Substitutions in a nanobody against an Spx/MgsR family regulator

A proline stood in the middle of the binding site, on a short loop between two helices, offering a small nonpolar ring among charged neighbours. The target was an Spx/MgsR family RNA polymerase-binding regulatory protein from a Myxococcales bacterium, and the binder was a 118-residue nanobody. All structures and binding effects described here were computed, not measured.

Target sequence: MKVYYYPKCGTCRKLLKWLENEGVEASVVDIVESPPSRVELESLVERSGLPLSKWFNTSGLSYRNGGFSERLKTMTRNEALDALAADGKLIKRPIVVYGDKVWVGLTELPL

Starting binder: QVQLQESGGGLVQAGGSLRLSCAASGTTFSSYSMGWYRQAPGKERELVAGISSGGSTNYADSVKSRFTISRDNAKNTVYLQMNSLKPEDTAVYYCAAYSYYYVGKEYWGQGTQVTVSS

Numbering is sequential along each chain and follows no antibody scheme. At the start, the binder's CDR2 loop lay along target residues Glu46 to Leu50, CDR1 touched the proline, Pro51, and CDR3 ran from there to the target's Leu72 to Ala80 stretch. Each round was compared with the baseline, the best design up to that point.

Round 1 combined Tyr100Asp and Gly104Glu in CDR3. Tyr100 had rested against the target's Arg77 and hydrogen-bonded to it, while Gly104 had made a backbone hydrogen bond with the target's Leu72. The pair probably left the binder holding less tightly in the prediction, and was dropped. No reliable pose emerged, so neither new acid could be singled out.

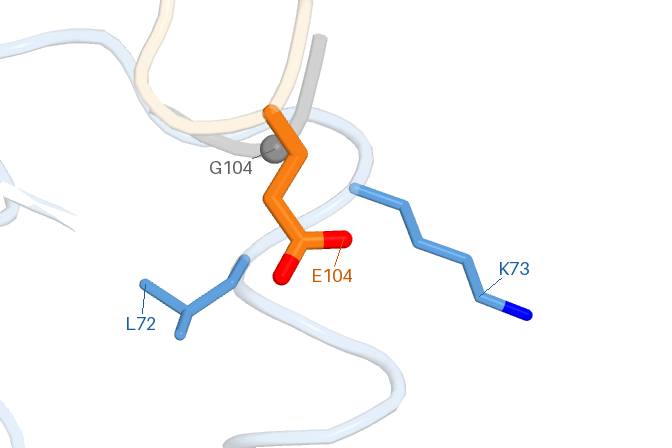
Gly104Glu near target Leu72 and Lys73, with the old residue in gray, the new one in orange and the target's residues in blue. Only one of the repeated predictions is pictured each time, with dashes for its possible hydrogen bonds; some don't hold up in repeat predictions, and the text doesn't count them.

Round 2 tried Ser33Thr in CDR1, where the serine had touched the target's Pro51. With this substitution the binder ended up with better predicted binding, and it became the baseline. Thr33 reached the target's Leu50 as well as Pro51, suggesting that its extra methyl group suited this nonpolar spot. Elsewhere, binder Ser52 engaged target Glu46 more closely, although some contacts lapsed, including Tyr100's hydrogen bond to Arg77.

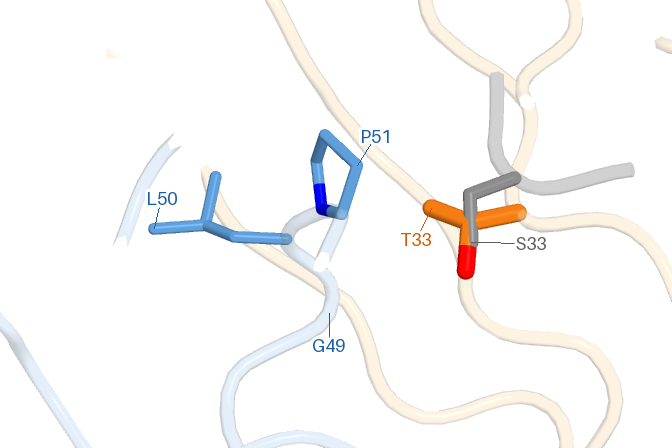
Ser33Thr beside target Gly49, Leu50 and Pro51.

Round 3 made Tyr98Trp in CDR3, replacing a ring that lay against the target's Pro51. The computed binding outlook was strongly negative, and Tyr98 stayed. The tryptophan touched target Gly49, Leu50 and Pro51, but the pose shifted and binder Thr33 lost its hold on Leu50 and Pro51. The larger ring seemed to win its contacts by displacing its neighbours.

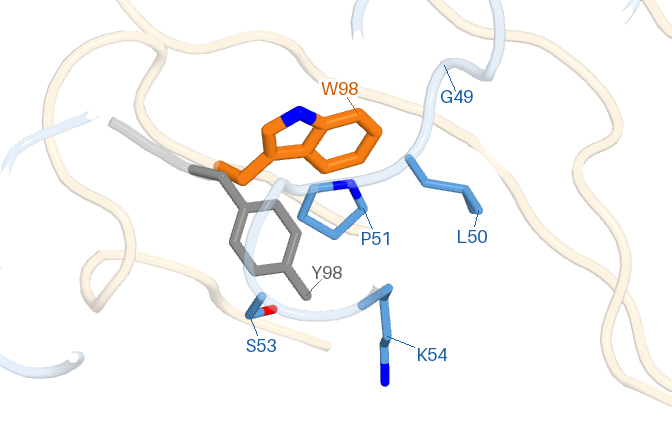
Tyr98Trp with target Gly49, Leu50, Pro51 and Lys54.

Round 4 paired Ser52Tyr in CDR2 with Tyr100Phe. Ser52 had hydrogen-bonded to both the side chain and backbone of the target's Glu46, and Tyr100 had leaned on its Arg77. The pair probably weakened predicted binding a great deal, and was discarded. The complex had no dependable pose. A bulky ring may not have fitted in the serine's place, but the two effects could not be separated.

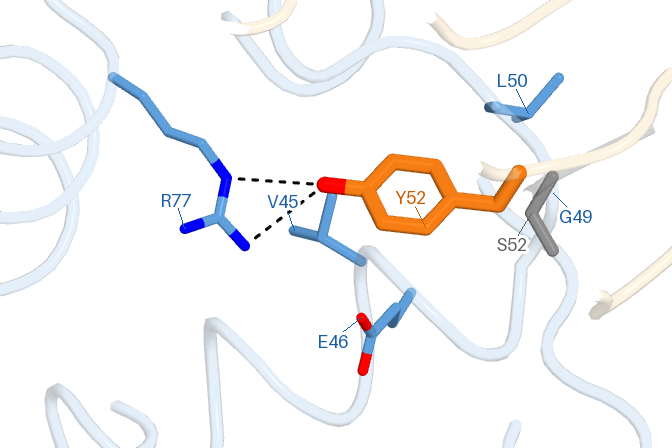
Ser52Tyr near target Val45, Glu46 and Gly49.

Round 5 tested Ser52Asp alone, exchanging the hydroxyl that bonded to the target's Glu46 for a carboxylate. The binder ended up far worse in computed binding, so Ser52 remained. Again no pose could be trusted. Aspartate normally cannot donate a hydrogen bond as serine does, and its charge would likely have repelled the glutamate.

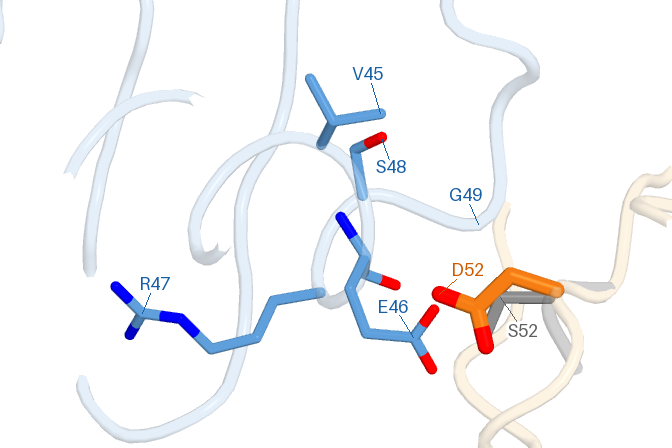
Ser52Asp laid onto the earlier design's pose, next to target Glu46 and Arg47.

Round 6 introduced Thr57Gln in CDR2, where the threonine's backbone had hydrogen-bonded to the target's Lys101. The predicted outlook was about neutral, and the baseline stood. Gln57 only grazed target Ser48 and Gly49, which suggested that this side chain contributed little.

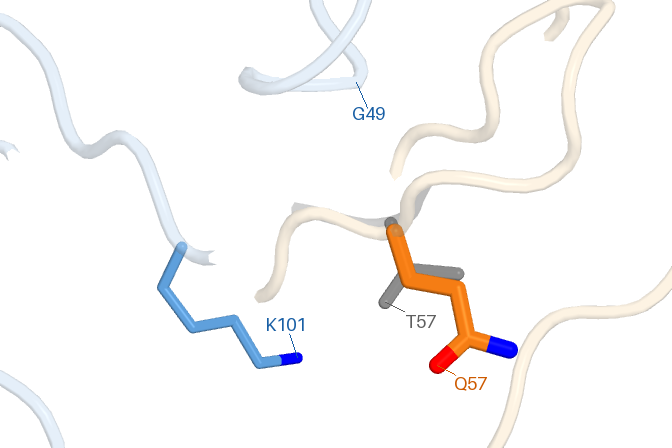
Thr57Gln with target Gly49 and Lys101.

Round 7 tried Asn58Tyr in CDR2. The asparagine had hydrogen-bonded to the backbone of the target's Ser48 and lain against its Gly49 and Leu50. The substitution probably tightened binding, as modelled, and joined the baseline. Tyr58 kept the Gly49 and Leu50 contacts without the hydrogen bond, while a few contacts elsewhere slipped, including that of binder Thr33 with Leu50. A broad ring may have covered the exposed glycine backbone and the leucine better than a small amide could.

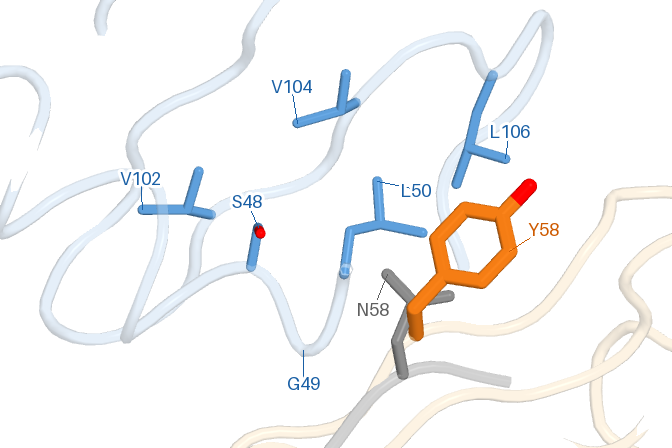
Asn58Tyr against target Ser48, Gly49 and Leu50.

Round 8 combined Ser53Lys in CDR2 with Val103Ile in CDR3. The binder's Ser53 had scarcely reached target Glu46. Val103 had sat among the target's Leu52, Ser53 and Ala80, with a backbone hydrogen bond to Met75. With both substitutions the binder ended up with better expected binding, and both were carried forward. Lys53 still only brushed Glu46, whereas Ile103 kept the valine's contacts and also pressed against target Leu72, Met75 and Arg77. Fuller occupation of this largely hydrophobic pocket was a plausible cause, but neither substitution was tested alone, and the lysine's charge may have helped.

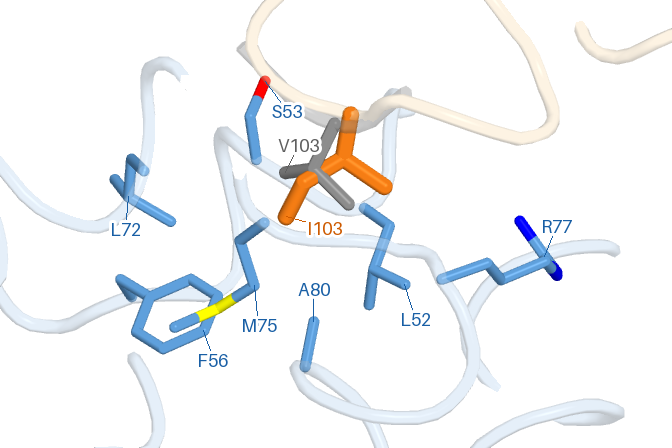
Val103Ile among target Leu52, Ser53, Leu72, Met75, Arg77 and Ala80.

Round 9 made Tyr100Phe by itself, removing the hydroxyl from a residue that, in this baseline, both lay against the target's Arg77 and hydrogen-bonded to it. The predicted outlook was strongly negative, and the tyrosine was retained. Phe100 had no consistent contact with the target, though that alone did not establish why the loss was so large.

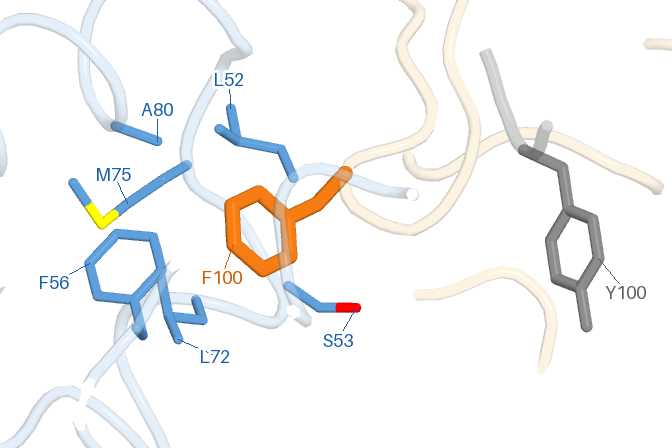
Tyr100Phe with the old binder laid onto the new pose, showing target Leu52, Leu72, Met75 and Ala80.

Round 10 coupled Tyr98Phe with Tyr100Phe, altering the rings that touched the target's Pro51 and Arg77, respectively. The pair probably left predicted binding about as tight as before, and was not adopted. Phe98 stayed on Pro51, Phe100 rested on Arg77, and the binder's framework Leu47 gained contact with target Lys54. Since Phe100 was tolerated here, a lost hydroxyl could not by itself account for round 9.

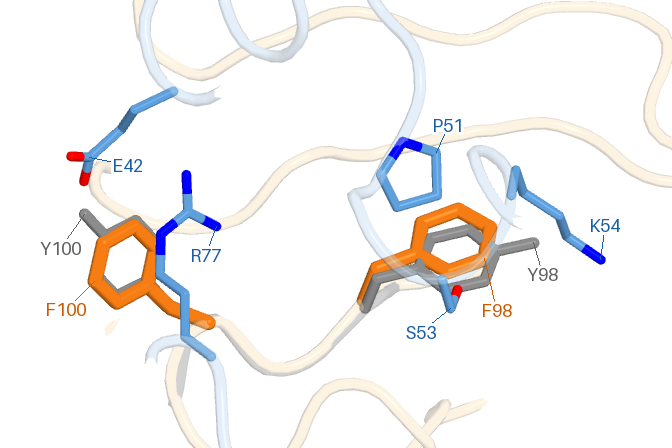
Tyr98Phe and Tyr100Phe with target Pro51, Lys54 and Arg77.

Round 11 isolated Tyr98Phe, at the residue covering the target's Pro51. The binder ended up binding about as well as before in the prediction, and the baseline was unchanged. Phe98 held the same contact, so the ring, rather than its hydroxyl, appeared to be what the proline needed.

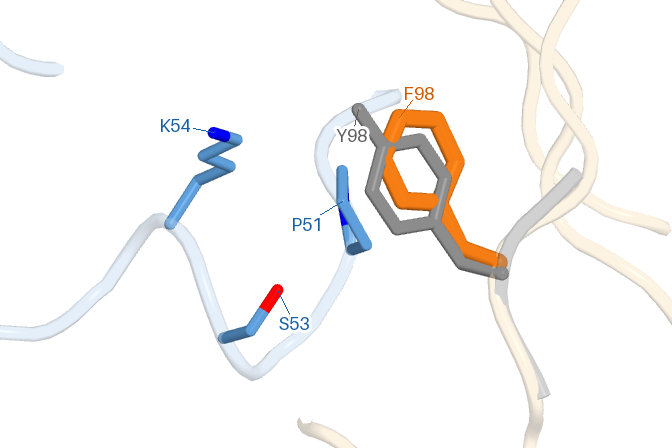
Tyr98Phe beside target Pro51, Ser53 and Lys54.

Round 12 tested Tyr100Asp alone, replacing the ring and hydroxyl that engaged the target's Arg77. The computed outlook was roughly neutral, and Tyr100 was kept. Asp100 hardly touched the arginine, although attraction between their opposite charges may have offset the lost contact. The result also pointed to Gly104Glu, or the combination, as the trouble in round 1, albeit on a different baseline.

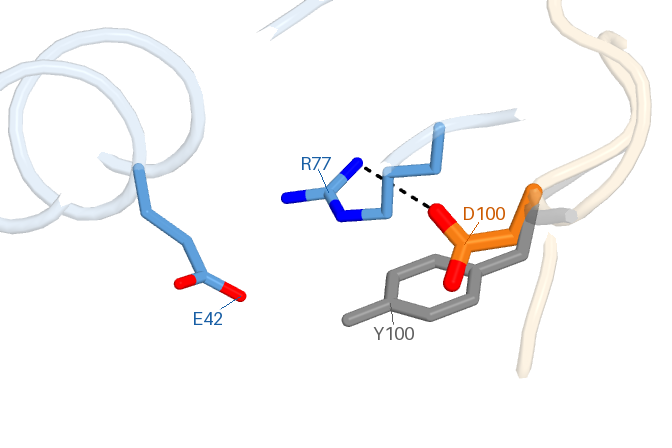
Tyr100Asp near target Glu42 and Arg77.

Round 13 combined Ser56Gln and Tyr58Leu in CDR2. Ser56 had touched the target's Arg47, and Tyr58 its Gly49 and Leu50. Together they probably loosened modelled binding greatly, and neither was kept. Both new residues retained those partners, but the backbone hydrogen bond from binder Ile51 to target Gly49 disappeared, as did the bond from framework Tyr37 to target Lys54. Binder Ser52 also sat less snugly on Glu46. Either substitution could have unseated the loop.

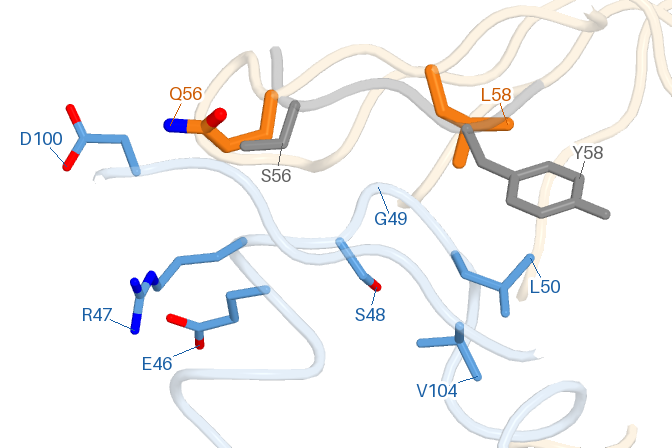
Tyr58Leu and Ser56Gln along target Arg47, Gly49 and Leu50.

Round 14 tried Tyr100Met, again at the residue that lay on and bonded to the target's Arg77. The binder ended up with much poorer predicted binding, leaving the baseline in place. Met100 made only glancing contact with the arginine. So had the tolerated aspartate, so contacts did not explain the difference, though methionine offered no compensating charge.

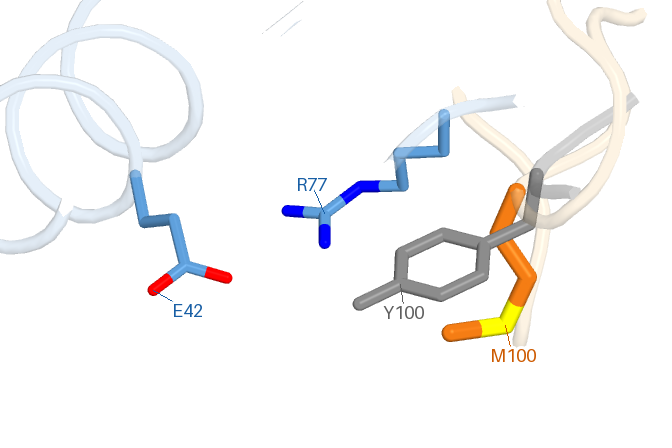
Tyr100Met near target Glu42 and Arg77.

Round 15 paired Gly54Arg in CDR2 with Tyr98Leu. The glycine's backbone had hydrogen-bonded to the target's Glu46, and Tyr98 had covered its Pro51. The predicted outlook was strongly negative, and the pair was set aside. No credible pose formed. Arginine might have strained a turn suited to glycine, or leucine might have fitted the proline poorly.

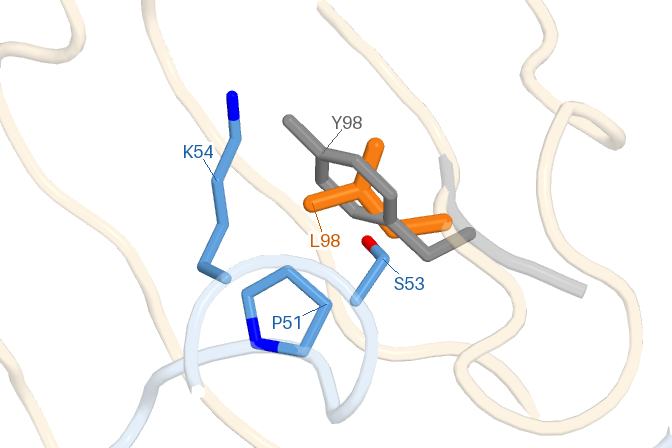
Tyr98Leu laid onto the earlier design's pose, near target Pro51 and Lys54.

Round 16 made Ser56Leu and Tyr101Asn. Ser56 had rested against the target's Arg47, and Tyr101 in CDR3 had shared a backbone hydrogen bond with its Arg77. The pair probably cost the binder much of its predicted grip, and was rejected. Without a reliable pose the cause stayed open. As in round 13, position 56 had been enlarged, but again alongside another substitution.

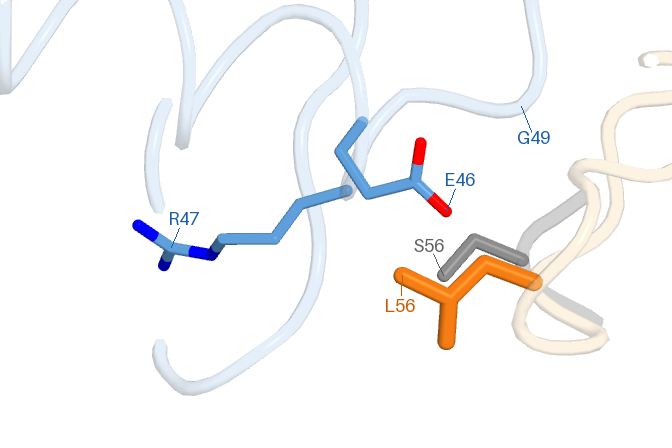
Ser56Leu near target Glu46, Arg47 and Gly49.

Round 17 combined Tyr101Phe and Gly104Met, whose original residues had made backbone hydrogen bonds with the target's Arg77 and Leu72, respectively. The binder ended up worse in computed binding, and the baseline held. Phe101 kept its bond. Met104 touched target Leu72 and Lys73 but lacked the glycine's bond, while binder Ile103 lost Leu72 and Tyr37 lost its bond to Lys54. A side chain at 104 may have pushed the loop away, which would also fit round 1, though neither round isolated it.

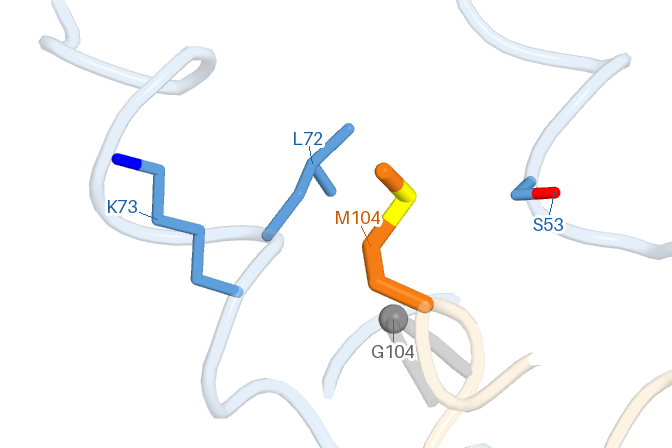
Gly104Met beside target Leu72 and Lys73.

Round 18 tested Tyr98Asp, replacing the ring on the target's Pro51 with a short acid. The modelled outlook was strongly negative, and Tyr98 stayed. Asp98 still touched the proline, but binder Tyr37 and Tyr100 lost their hydrogen bonds to target Lys54 and Arg77, and Ile103 no longer pressed on Met75. A charged group was likely a poor cover for the nonpolar proline and a poor support for the surrounding contacts.

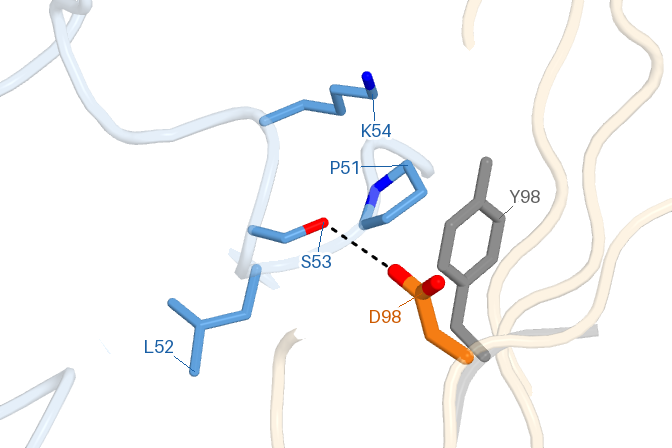
Tyr98Asp with target Pro51, Leu52 and Lys54.

The best design overall came from round 8 and carried Ser33Thr, Ser53Lys, Asn58Tyr and Val103Ile. It was predicted to bind far better than the starting nanobody, with a confidently modelled interface.

Final binder: QVQLQESGGGLVQAGGSLRLSCAASGTTFSSYTMGWYRQAPGKERELVAGISKGGSTYYADSVKSRFTISRDNAKNTVYLQMNSLKPEDTAVYYCAAYSYYYIGKEYWGQGTQVTVSS

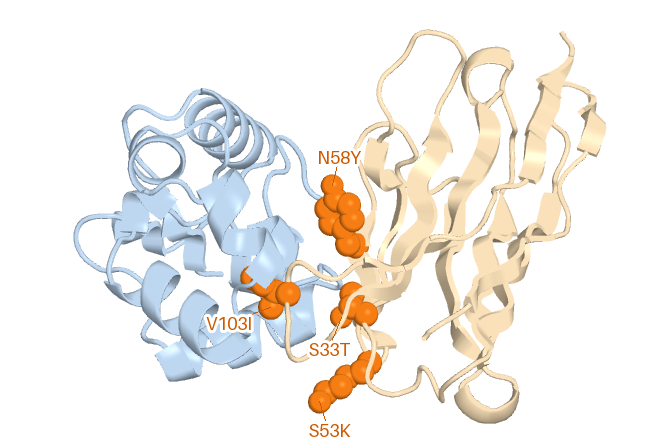
The whole final complex, with the target in pale blue, the binder in pale orange and the side chains that differ from the start as orange spheres.

The predictions favored well-fitted nonpolar cover for the target's Gly49 to Pro51 loop: threonine at binder position 33, tyrosine at 58, and tyrosine or phenylalanine at 98, where tryptophan and aspartate fared badly. They favored isoleucine at 103, in the pocket lined by target Leu52, Leu72, Met75 and Ala80, with the caveat that it arrived together with Lys53. Opposite target Glu46 they favored the small hydrogen-bond donor Ser52 and argued against an acid.

At binder position 100, facing target Arg77, tyrosine was the safest predicted choice. Aspartate alone matched it, methionine did not, and phenylalanine was tolerated only alongside Phe98. The favored interface also kept the backbone hydrogen bonds of binder residues 51, 54, 101, 103 and 104, and the bond from framework Tyr37 to target Lys54. On the weaker evidence of paired substitutions, the predictions favored keeping the binder's Gly54, Ser56 and Gly104 small and avoiding bulk where its loops ran close to the target.